The target is the bacterial large ribosomal subunit protein uL22: MLSVARARFLRITPRKLRVVADLVRGRTVAQAIVILDHTPKHGSAVLKKILKSAQTSAQIKDPAAKPEELRIATLTVDGGPVLKRWMPRAHGRATPIIKRTAHAVVELEKESAPEPKARIAK

The starting antibody Fv, numbered sequentially along its heavy (H:) and light (L:) chains: VH: QVQLVQSGSELKKPGASVKVSCKASGYTITKHLMNWVRQAPGQGLEWMGWIYASLGVLTYAQGFTGRFVFSLDTSVSTAYLQISSLKAEDTAVYYCARLVLDIDPNLNPNFYSDVWGQGTTVTVSS VL: DIQMTQSPSTLSASVGDRVTITCRASQSISSSLAWYQQKPGKAPKLLIYKASTLQSGVPSRFSGSGSGTEFTLTISSLQPDDFATYYCQQSYDFPFTFGQGTKLEIK

In silico complex, binder last:
């Protein structure tokens, strides 16, 4: 593991964030950013920002690391605290609204170029 | 109408350099990926890699990570492929192609080249 | 790298024939497969993407099917314009490899 990025208290449901997380899990950062840029979902912008943060952290440890060399080794989405809001109704009443939040963890590893099988020297 | 128009054929000696241009019209070059494909004489198609100027992302396939450089000039809507230290095995037709990304309902990305340049023949001989 | 293997390498057929070209992947690529047609001296032309979706302007006699590791391109009634070389390409993971090609010739 080269870097970790954690984002807590994201104002998006875990289900919505998992949709885009599933799309990019296990991909390189280079592929993931392009895919997310072409995905018109709220979670795409959120996840791009988290990946950028993880990439920046990876580049502090290895300044030569490129996005195409960084693979998303772990991408987890967990439920965060629930926020309760009230939607105004007629006659002074209000209906409770539950606002879910999410936490995300991204771990990047430096991808070795697929190693060609070493020729056995004789 | 979406078009990719490439520069003309090149005859080069080993050790020289070549720069192939690919001018885009009919669409915004920064909103799509551009990829390059090589076809040696009598051979099949070989994917060389891509460039996505909107995010500053480029990737080379293995085998193209040294002497091959992709670039893009958005002011003239033109992509470039530069090959340095030319070798005889670089003799091929080089295509630029617009690469489209489509994400299916099962969350699988699908990249495909919907518009192609006419190809640029690069011949490297002594 | 994901290897893409086409069969047959060369296919002879007559106008009106139904032809089938197979493309096999060395690992599952789900439905991330495209088919291209190339005539001599011309750039490739997209026929099918996402394994089975017909590109706009491509005749309906072309169809694609398959998922996972095995894919087919079918031409239901061969026309003179269909004699060309056909390539599959996977876009599941880098590098986006092509099959070696299938040359469709006049019998």
């Amino acid at each position: 593991m080269l870097s970790v990025a954690r984002a807590r208290f994201l104002r998006i449901t875990p289900r919505k964030l998992r949709v885009v997380a599933d799309l990019v899990r296990g991909r390189t950062v280079a592929q993931a950013i392009v895919i997310l840029d072409h995905t018109p979902k709220h979670g795409s912008a959120v996840l791009k920002k988290i990946l950028k943060s993880a990439q920046t952290s990876a580049q502090i440890k290895d300044p030569a690391a490129k996005p195409e060399e960084l693979r998303i080794a772990t991408l987890t989405v967990d439920g965060g605290p629930v926020l309760k809001r009230w939607m105004p109704r007629a006659h002074g009443r209000a209906t409770p609204i539950i606002k879910r939040t999410a936490h995300a963890v991204v771990e990047l590893e430096k991808e070795s170029a697929p190693e060609p099988k070493a020729r056995i020297a004789k | 109408q979406v078009q990719l128009v490439q520069s003309g054929s090149e005859l080069k000696k080993p050790g020289a350099s070549v720069k192939v241009s690919c001018k885009a019209s009919g669409y915004t070059i920064t909103k799509h990926l551009m990829n390059w494909v090589r076809q040696a004489p009598g051979q099949g198609l070989e994917w060389m890699g891509w460039i996505y100027a909107s995010l500053g992302v480029l990737t080379y396939a293995q085998g193209f990570t040294g002497r091959f450089v992709f670039s893009l000039d958005t002011s003239v809507s033109t992509a470039y492929l530069q090959i340095s230290s030319l070798k005889a095995e670089d003799t091929a037709v080089y295509y630029c192609a617009r690469l489209v990304l489509d994400i299916d309902p099962n969350l699988n990305p699908n990249f495909y080249s919907d518009v192609w340049g006419q190809g640029t023949t690069v011949t490297v001989s002594s | 790298d994901i290897q893409m293997t086409q069969s047959p390498s060369t296919l002879s057929a007559s106008v009106g024939d139904r032809v089938t070209i197979t493309c096999r992947a060395s690992q599952s690529i789900s439905s991330s497969l495209a088919w291209y047609q190339q005539k001599p001296g011309k750039a490739p032309k997209l026929l099918i993407y996402k394994a089975s979706t017909l590109q706009s302007g491509v005749p309906s006699r072309f169809s694609g099917s398959g998922s996972g590791t095995e894919f087919t391109l079918t031409i239901s009634s061969l026309q003179p314009d269909d004699f060309a070389t056909y390539y599959c390409q996977q876009s599941y993971d880098f590098p986006f490899t092509f099959g070696q090609g299938t040359k469709l010739e006049i019998k």

Every structure and every effect on binding described here was predicted by computation, not measured.

## Step 1: H:L55S

The CDR-H2 edit H:L55S was predicted to weaken binding and was dropped. Leucine had rested against the target's Ile33 and Asp37, whereas serine found no lasting partner. The antibody also shifted, and H:Pro109 left target Leu23 and Arg27. Serine was probably too small and polar to cover this helical surface.

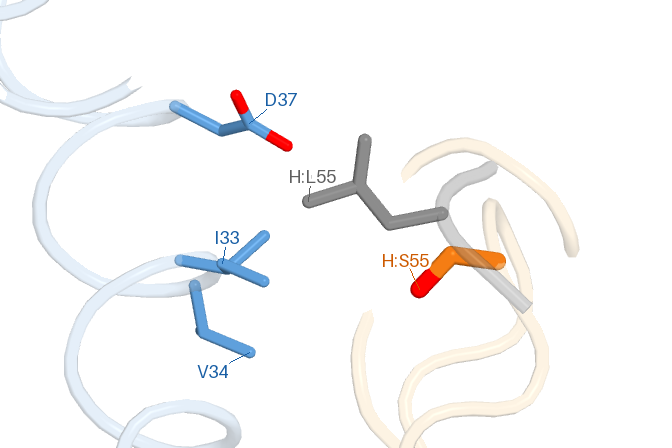
H:L55S, with the old side chain in gray, the new one in orange, and target Ile33, Val34 and Asp37 in blue. In every panel, a dashed line is a polar contact in that particular model; only those that persist from model to model count as bonds in the text.

## Step 2: H:S54I

Next door, H:S54I left predicted affinity about the same and was not kept. Serine had only grazed target Asp37, and the larger isoleucine made no stable contact. Elsewhere, L:Asp93 lost its hydrogen bond to target Gln31.

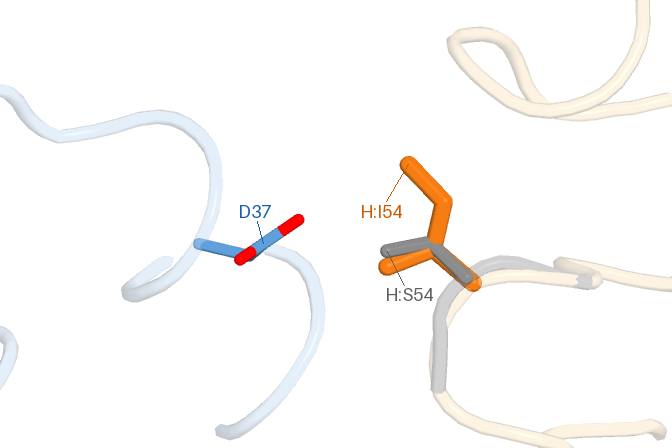
H:S54I beside target Asp37.

## Step 3: H:Y52R

With H:Y52R, also in CDR-H2, predicted affinity fell sharply. Tyrosine had lain against target Val34, Asp37 and His38, hydrogen-bonding to Asp37. The variant could not be placed reliably, but flexible, charged arginine presumably made a poor substitute for the flat ring. Tyrosine stayed.

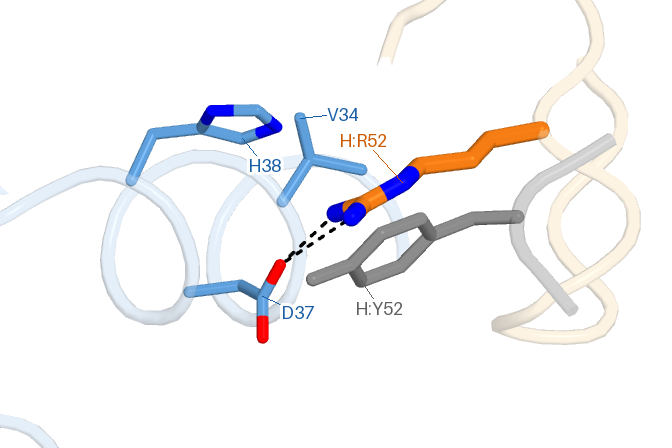
H:Y52R with target Val34, Asp37 and His38.

## Step 4: H:L58G

Predicted affinity decreased with H:L58G, and the edit was discarded. This CDR-H2 leucine had merely brushed target Glu68, and the variant's pose was uncertain, so the contacts did not explain the loss. Glycine may have loosened the local backbone.

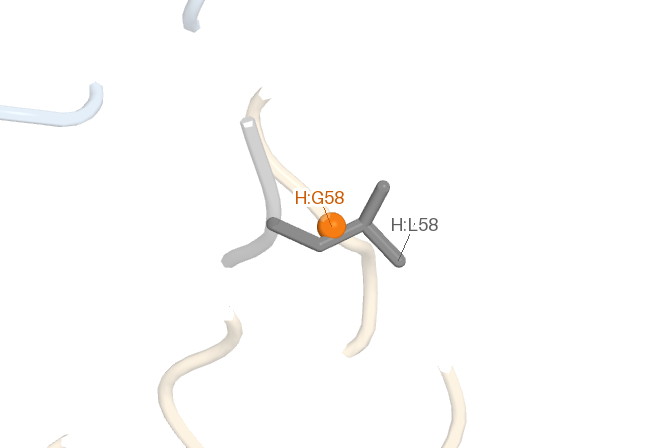
H:L58G, with no target residue near enough to draw.

## Step 5: H:L33F/L55V

The pair H:L33F/L55V was predicted to weaken binding greatly and was rejected. H:Leu33 in CDR-H1 had touched target Val34, while H:Leu55 had covered target Ile33 and Asp37. No dependable pose emerged. Phenylalanine may have crowded its site, or valine may have fallen short, but their effects could not be separated.

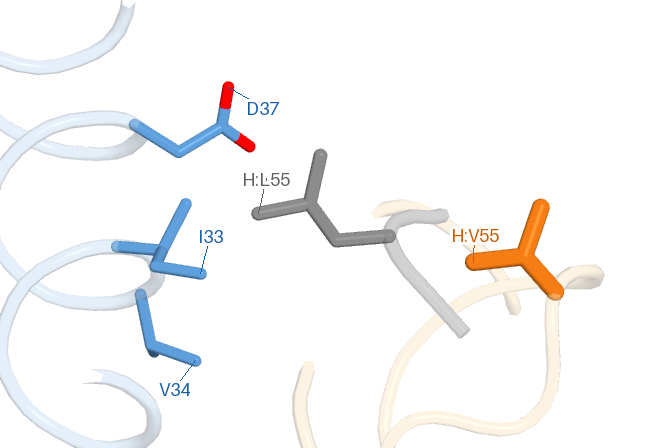
H:L55V overlaid on the earlier pose, with target Ile33, Val34 and Asp37.

## Step 6: H:L101F

In CDR-H3, H:L101F brought a steep fall in predicted affinity, so leucine remained. It had nestled against target Val34, Ile35 and His38, while the variant had no trustworthy placement. Both side chains are hydrophobic, which suggested a problem of size or shape.

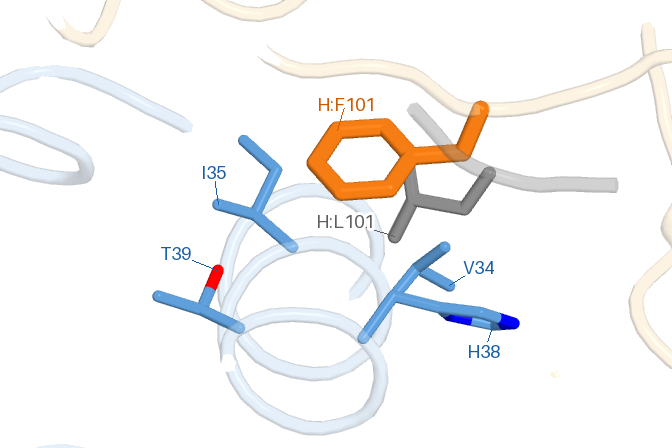
H:L101F among target Val34, Ile35, His38 and Thr39.

## Step 7: H:I103G

Further along CDR-H3, H:I103G greatly decreased predicted affinity and was set aside. Isoleucine had reached target Leu23 and Thr39, and without it the model could not position the antibody with confidence. Glycine probably both removed packing surface and made the loop more flexible.

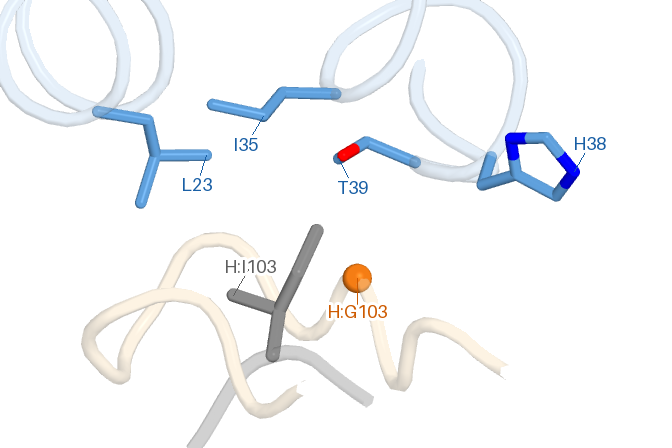
H:I103G with target Leu23, Ile35, His38 and Thr39.

## Step 8: H:L55W/L101I

Predicted affinity held roughly steady with H:L55W/L101I, and the starting sequence remained the working design. Tryptophan kept leucine's partners, target Ile33 and Asp37, added Lys48 and hydrogen-bonded to Asp37. H:Ile101 retained target Ile35 and His38 but lost Val34. H:Ile103 also parted from target Leu23, and L:Asp93 from Gln31. Gains and losses may have cancelled.

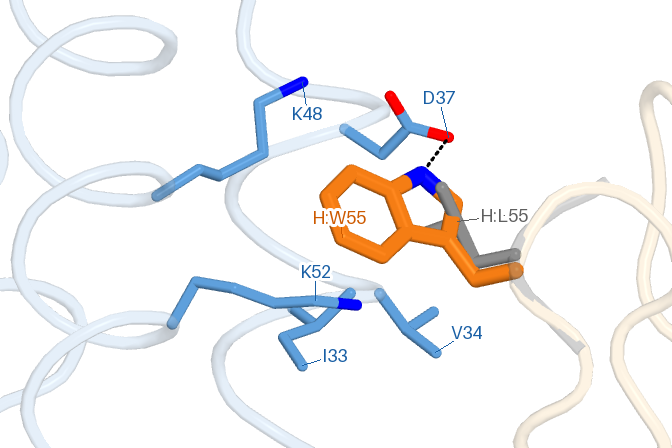
H:L55W with target Ile33, Val34, Asp37, Lys48 and Lys52.

## Step 9: H:L33N

H:L33N was predicted to weaken binding severely and was not adopted. The CDR-H1 leucine had given target Val34 a nonpolar partner, and the variant's pose was unresolved. An amide facing valine would likely shed water without gaining hydrogen bonds in return.

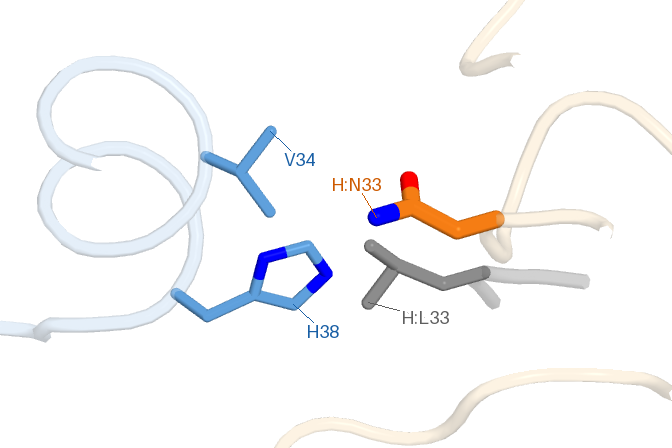
H:L33N near target Val34 and His38.

## Step 10: H:F111W

Predicted affinity rose with H:F111W in CDR-H3, and the edit entered the working design. Phenylalanine had scarcely reached target Val34 and Ile35, whereas tryptophan packed against both, its larger ring apparently closing a gap over this hydrophobic patch.

Other contacts adjusted: H:Trp50 gained target Ala30 and H:Ile103 exchanged Leu23 for His38, while H:Tyr52 lost its packing against Asp37 and H:Pro109 left Arg27.

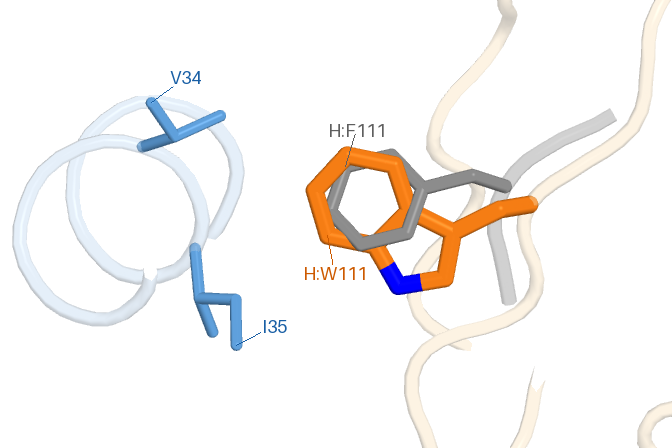
H:F111W with target Val34 and Ile35.

## Step 11: H:P109L

H:P109L, in the same loop, was predicted to strengthen binding and was carried forward. Proline had touched target Leu23, but leucine met Ile33 and Lys52 as the antibody took up a different pose. H:Leu101 left target Val34 and now lay by Ala30 and Pro67, while H:Ile103 sat against Lys52, Gln55 and Thr56.

Removing proline's backbone constraint may have allowed the move, and leucine suits both isoleucine and the hydrocarbon stem of lysine. The gain could reflect the whole rearrangement.

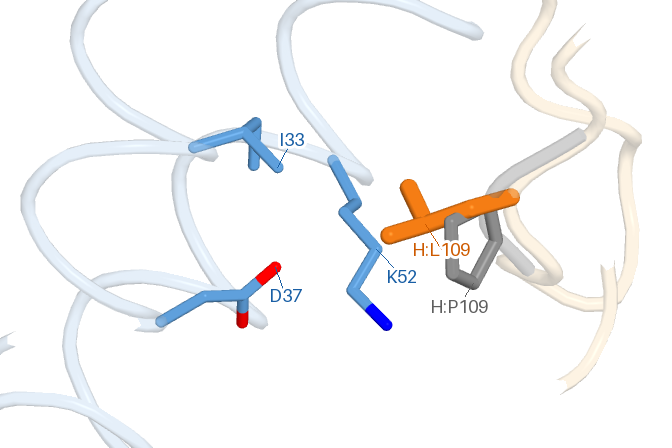
H:P109L with target Ile33, Asp37 and Lys52, the previous binder overlaid on the variant's pose.

## Step 12: H:L101N

With H:L101N, predicted affinity fell far below that of the working design, which kept its leucine. That residue had packed against target Ala30 and Pro67 and made a backbone hydrogen bond with Glu68. The variant gave no reliable complex, and polar asparagine probably matched the nonpolar alanine and proline poorly.

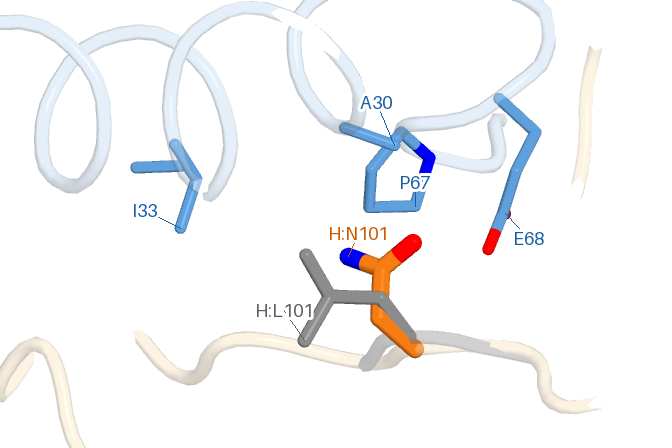
H:L101N overlaid on the earlier pose, with target Ala30, Ile33, Pro67 and Glu68.

## Step 13: H:D102N

H:D102N made no appreciable difference to predicted affinity and was left out. Neither aspartate nor asparagine engaged the target consistently, so the negative charge at this CDR-H3 position seemed to matter little.

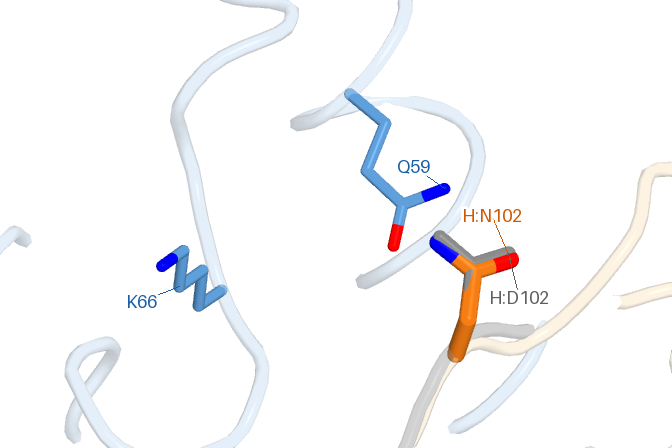
H:D102N with target Gln59 and Lys66.

## Step 14: H:L101I/I103S

A large decrease in predicted affinity followed H:L101I/I103S, and neither edit was kept. Serine lost H:Ile103's packing against target Lys52, Gln55 and Thr56, along with its backbone hydrogen bond to Gln59. The pose moved: H:Ile101 met target Ile35 and His38 instead of Ala30, Pro67 and Glu68, and H:Leu109 reached Leu23, recalling the starting arrangement.

Lost hydrophobic bulk at H:103 was a plausible cause, but neither edit was tested alone.

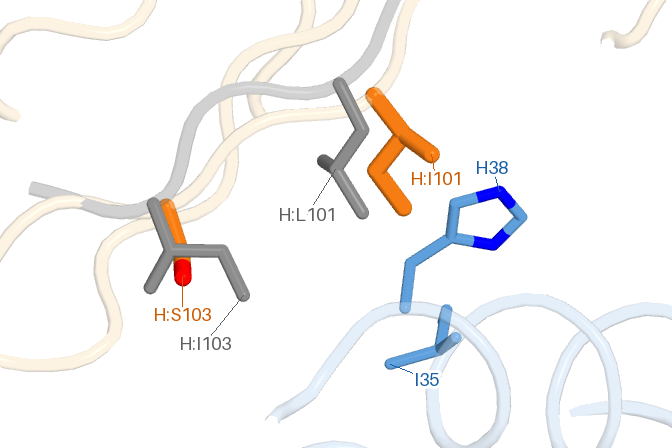
H:L101I/I103S with target Ile35 and His38, the previous binder overlaid on the variant's pose.

## Step 15: H:W50Y/L:F94Y

The combination H:W50Y/L:F94Y, in CDR-H2 and CDR-L3, increased predicted affinity and joined the working design. By this stage, neither old residue had held a steady contact. H:Tyr50 now leaned on target His38, while L:Tyr94 packed against Asp37 and hydrogen-bonded to it. Tyrosine's ring and hydroxyl may suit this polar stretch of helix, although neither edit could be credited separately.

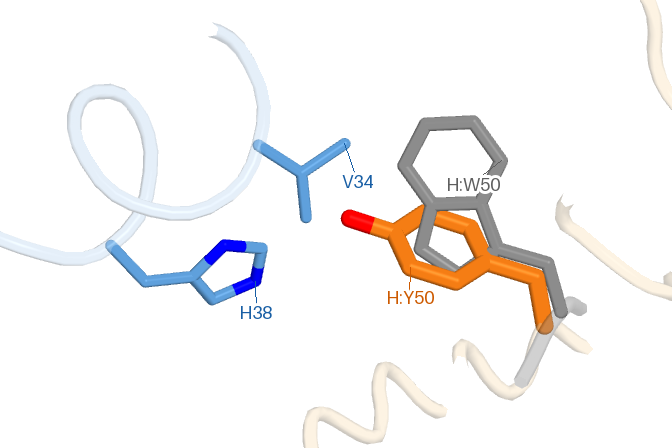
H:W50Y with target Val34 and His38.

## Step 16: H:I103E

H:I103E was predicted to weaken binding drastically and was rejected. The CDR-H3 isoleucine had fitted against target Lys52, Gln55, Thr56 and Pro67, whereas the variant's placement was doubtful. Glutamate could in principle pair with lysine, but partly burying a charge probably cost more than such pairing could repay.

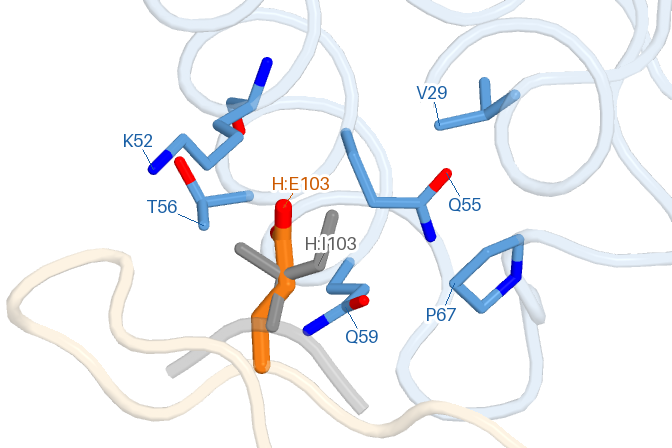
H:I103E overlaid on the earlier pose, with target Val29, Lys52, Gln55, Thr56, Gln59 and Pro67.

## The resulting design

The best design carried H:W50Y/P109L/F111W and L:F94Y, with a confidently modelled interface and predicted affinity far above the start: VH: QVQLVQSGSELKKPGASVKVSCKASGYTITKHLMNWVRQAPGQGLEWMGYIYASLGVLTYAQGFTGRFVFSLDTSVSTAYLQISSLKAEDTAVYYCARLVLDIDPNLNLNWYSDVWGQGTTVTVSS VL: DIQMTQSPSTLSASVGDRVTITCRASQSISSSLAWYQQKPGKAPKLLIYKASTLQSGVPSRFSGSGSGTEFTLTISSLQPDDFATYYCQQSYDYPFTFGQGTKLEIK

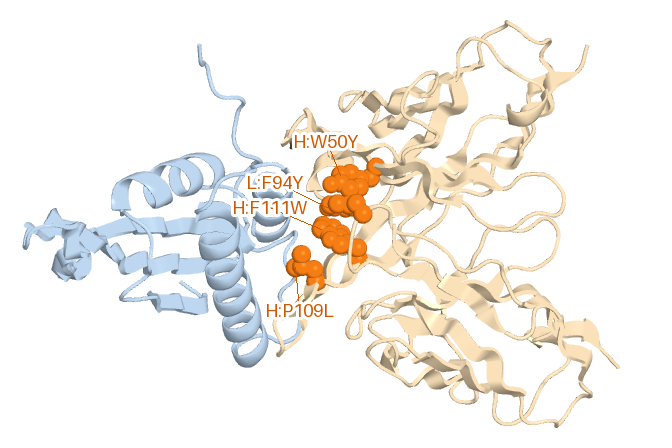
The whole final complex, with the target in pale blue, the binder in pale orange and the changed side chains as orange spheres.

## What this target wants from a binder

The predictions favored hydrophobic cover for the target helix around Val34, supplied by H:Leu33, H:Tyr52, H:Leu55, H:Val57 and H:Trp111, where tryptophan outperformed phenylalanine. They also favored aliphatic residues along CDR-H3: H:Leu101 on target Ala30, Ile33 and Pro67, H:Leu109 between Ile33 and Lys52, and H:Ile103 and the untested H:Leu107 along the helix bearing Lys52.

Tyrosines at H:50 and L:94 were favored as a pair beside target His38 and Asp37. Other modelled polar contacts included salt bridges from H:Lys31 to target Glu69 and Glu111, and hydrogen bonds from H:Ser54 to Gln31 and H:Thr59 to His38, though their value in this pose went untested.

The predictions disfavored the polar or charged replacements tried at H:33, H:52, H:55, H:101 and H:103, glycine at H:58 or H:103, and, in the starting pose, phenylalanine at H:101. Extra bulk was most clearly favored where it brought a nonpolar surface within reach.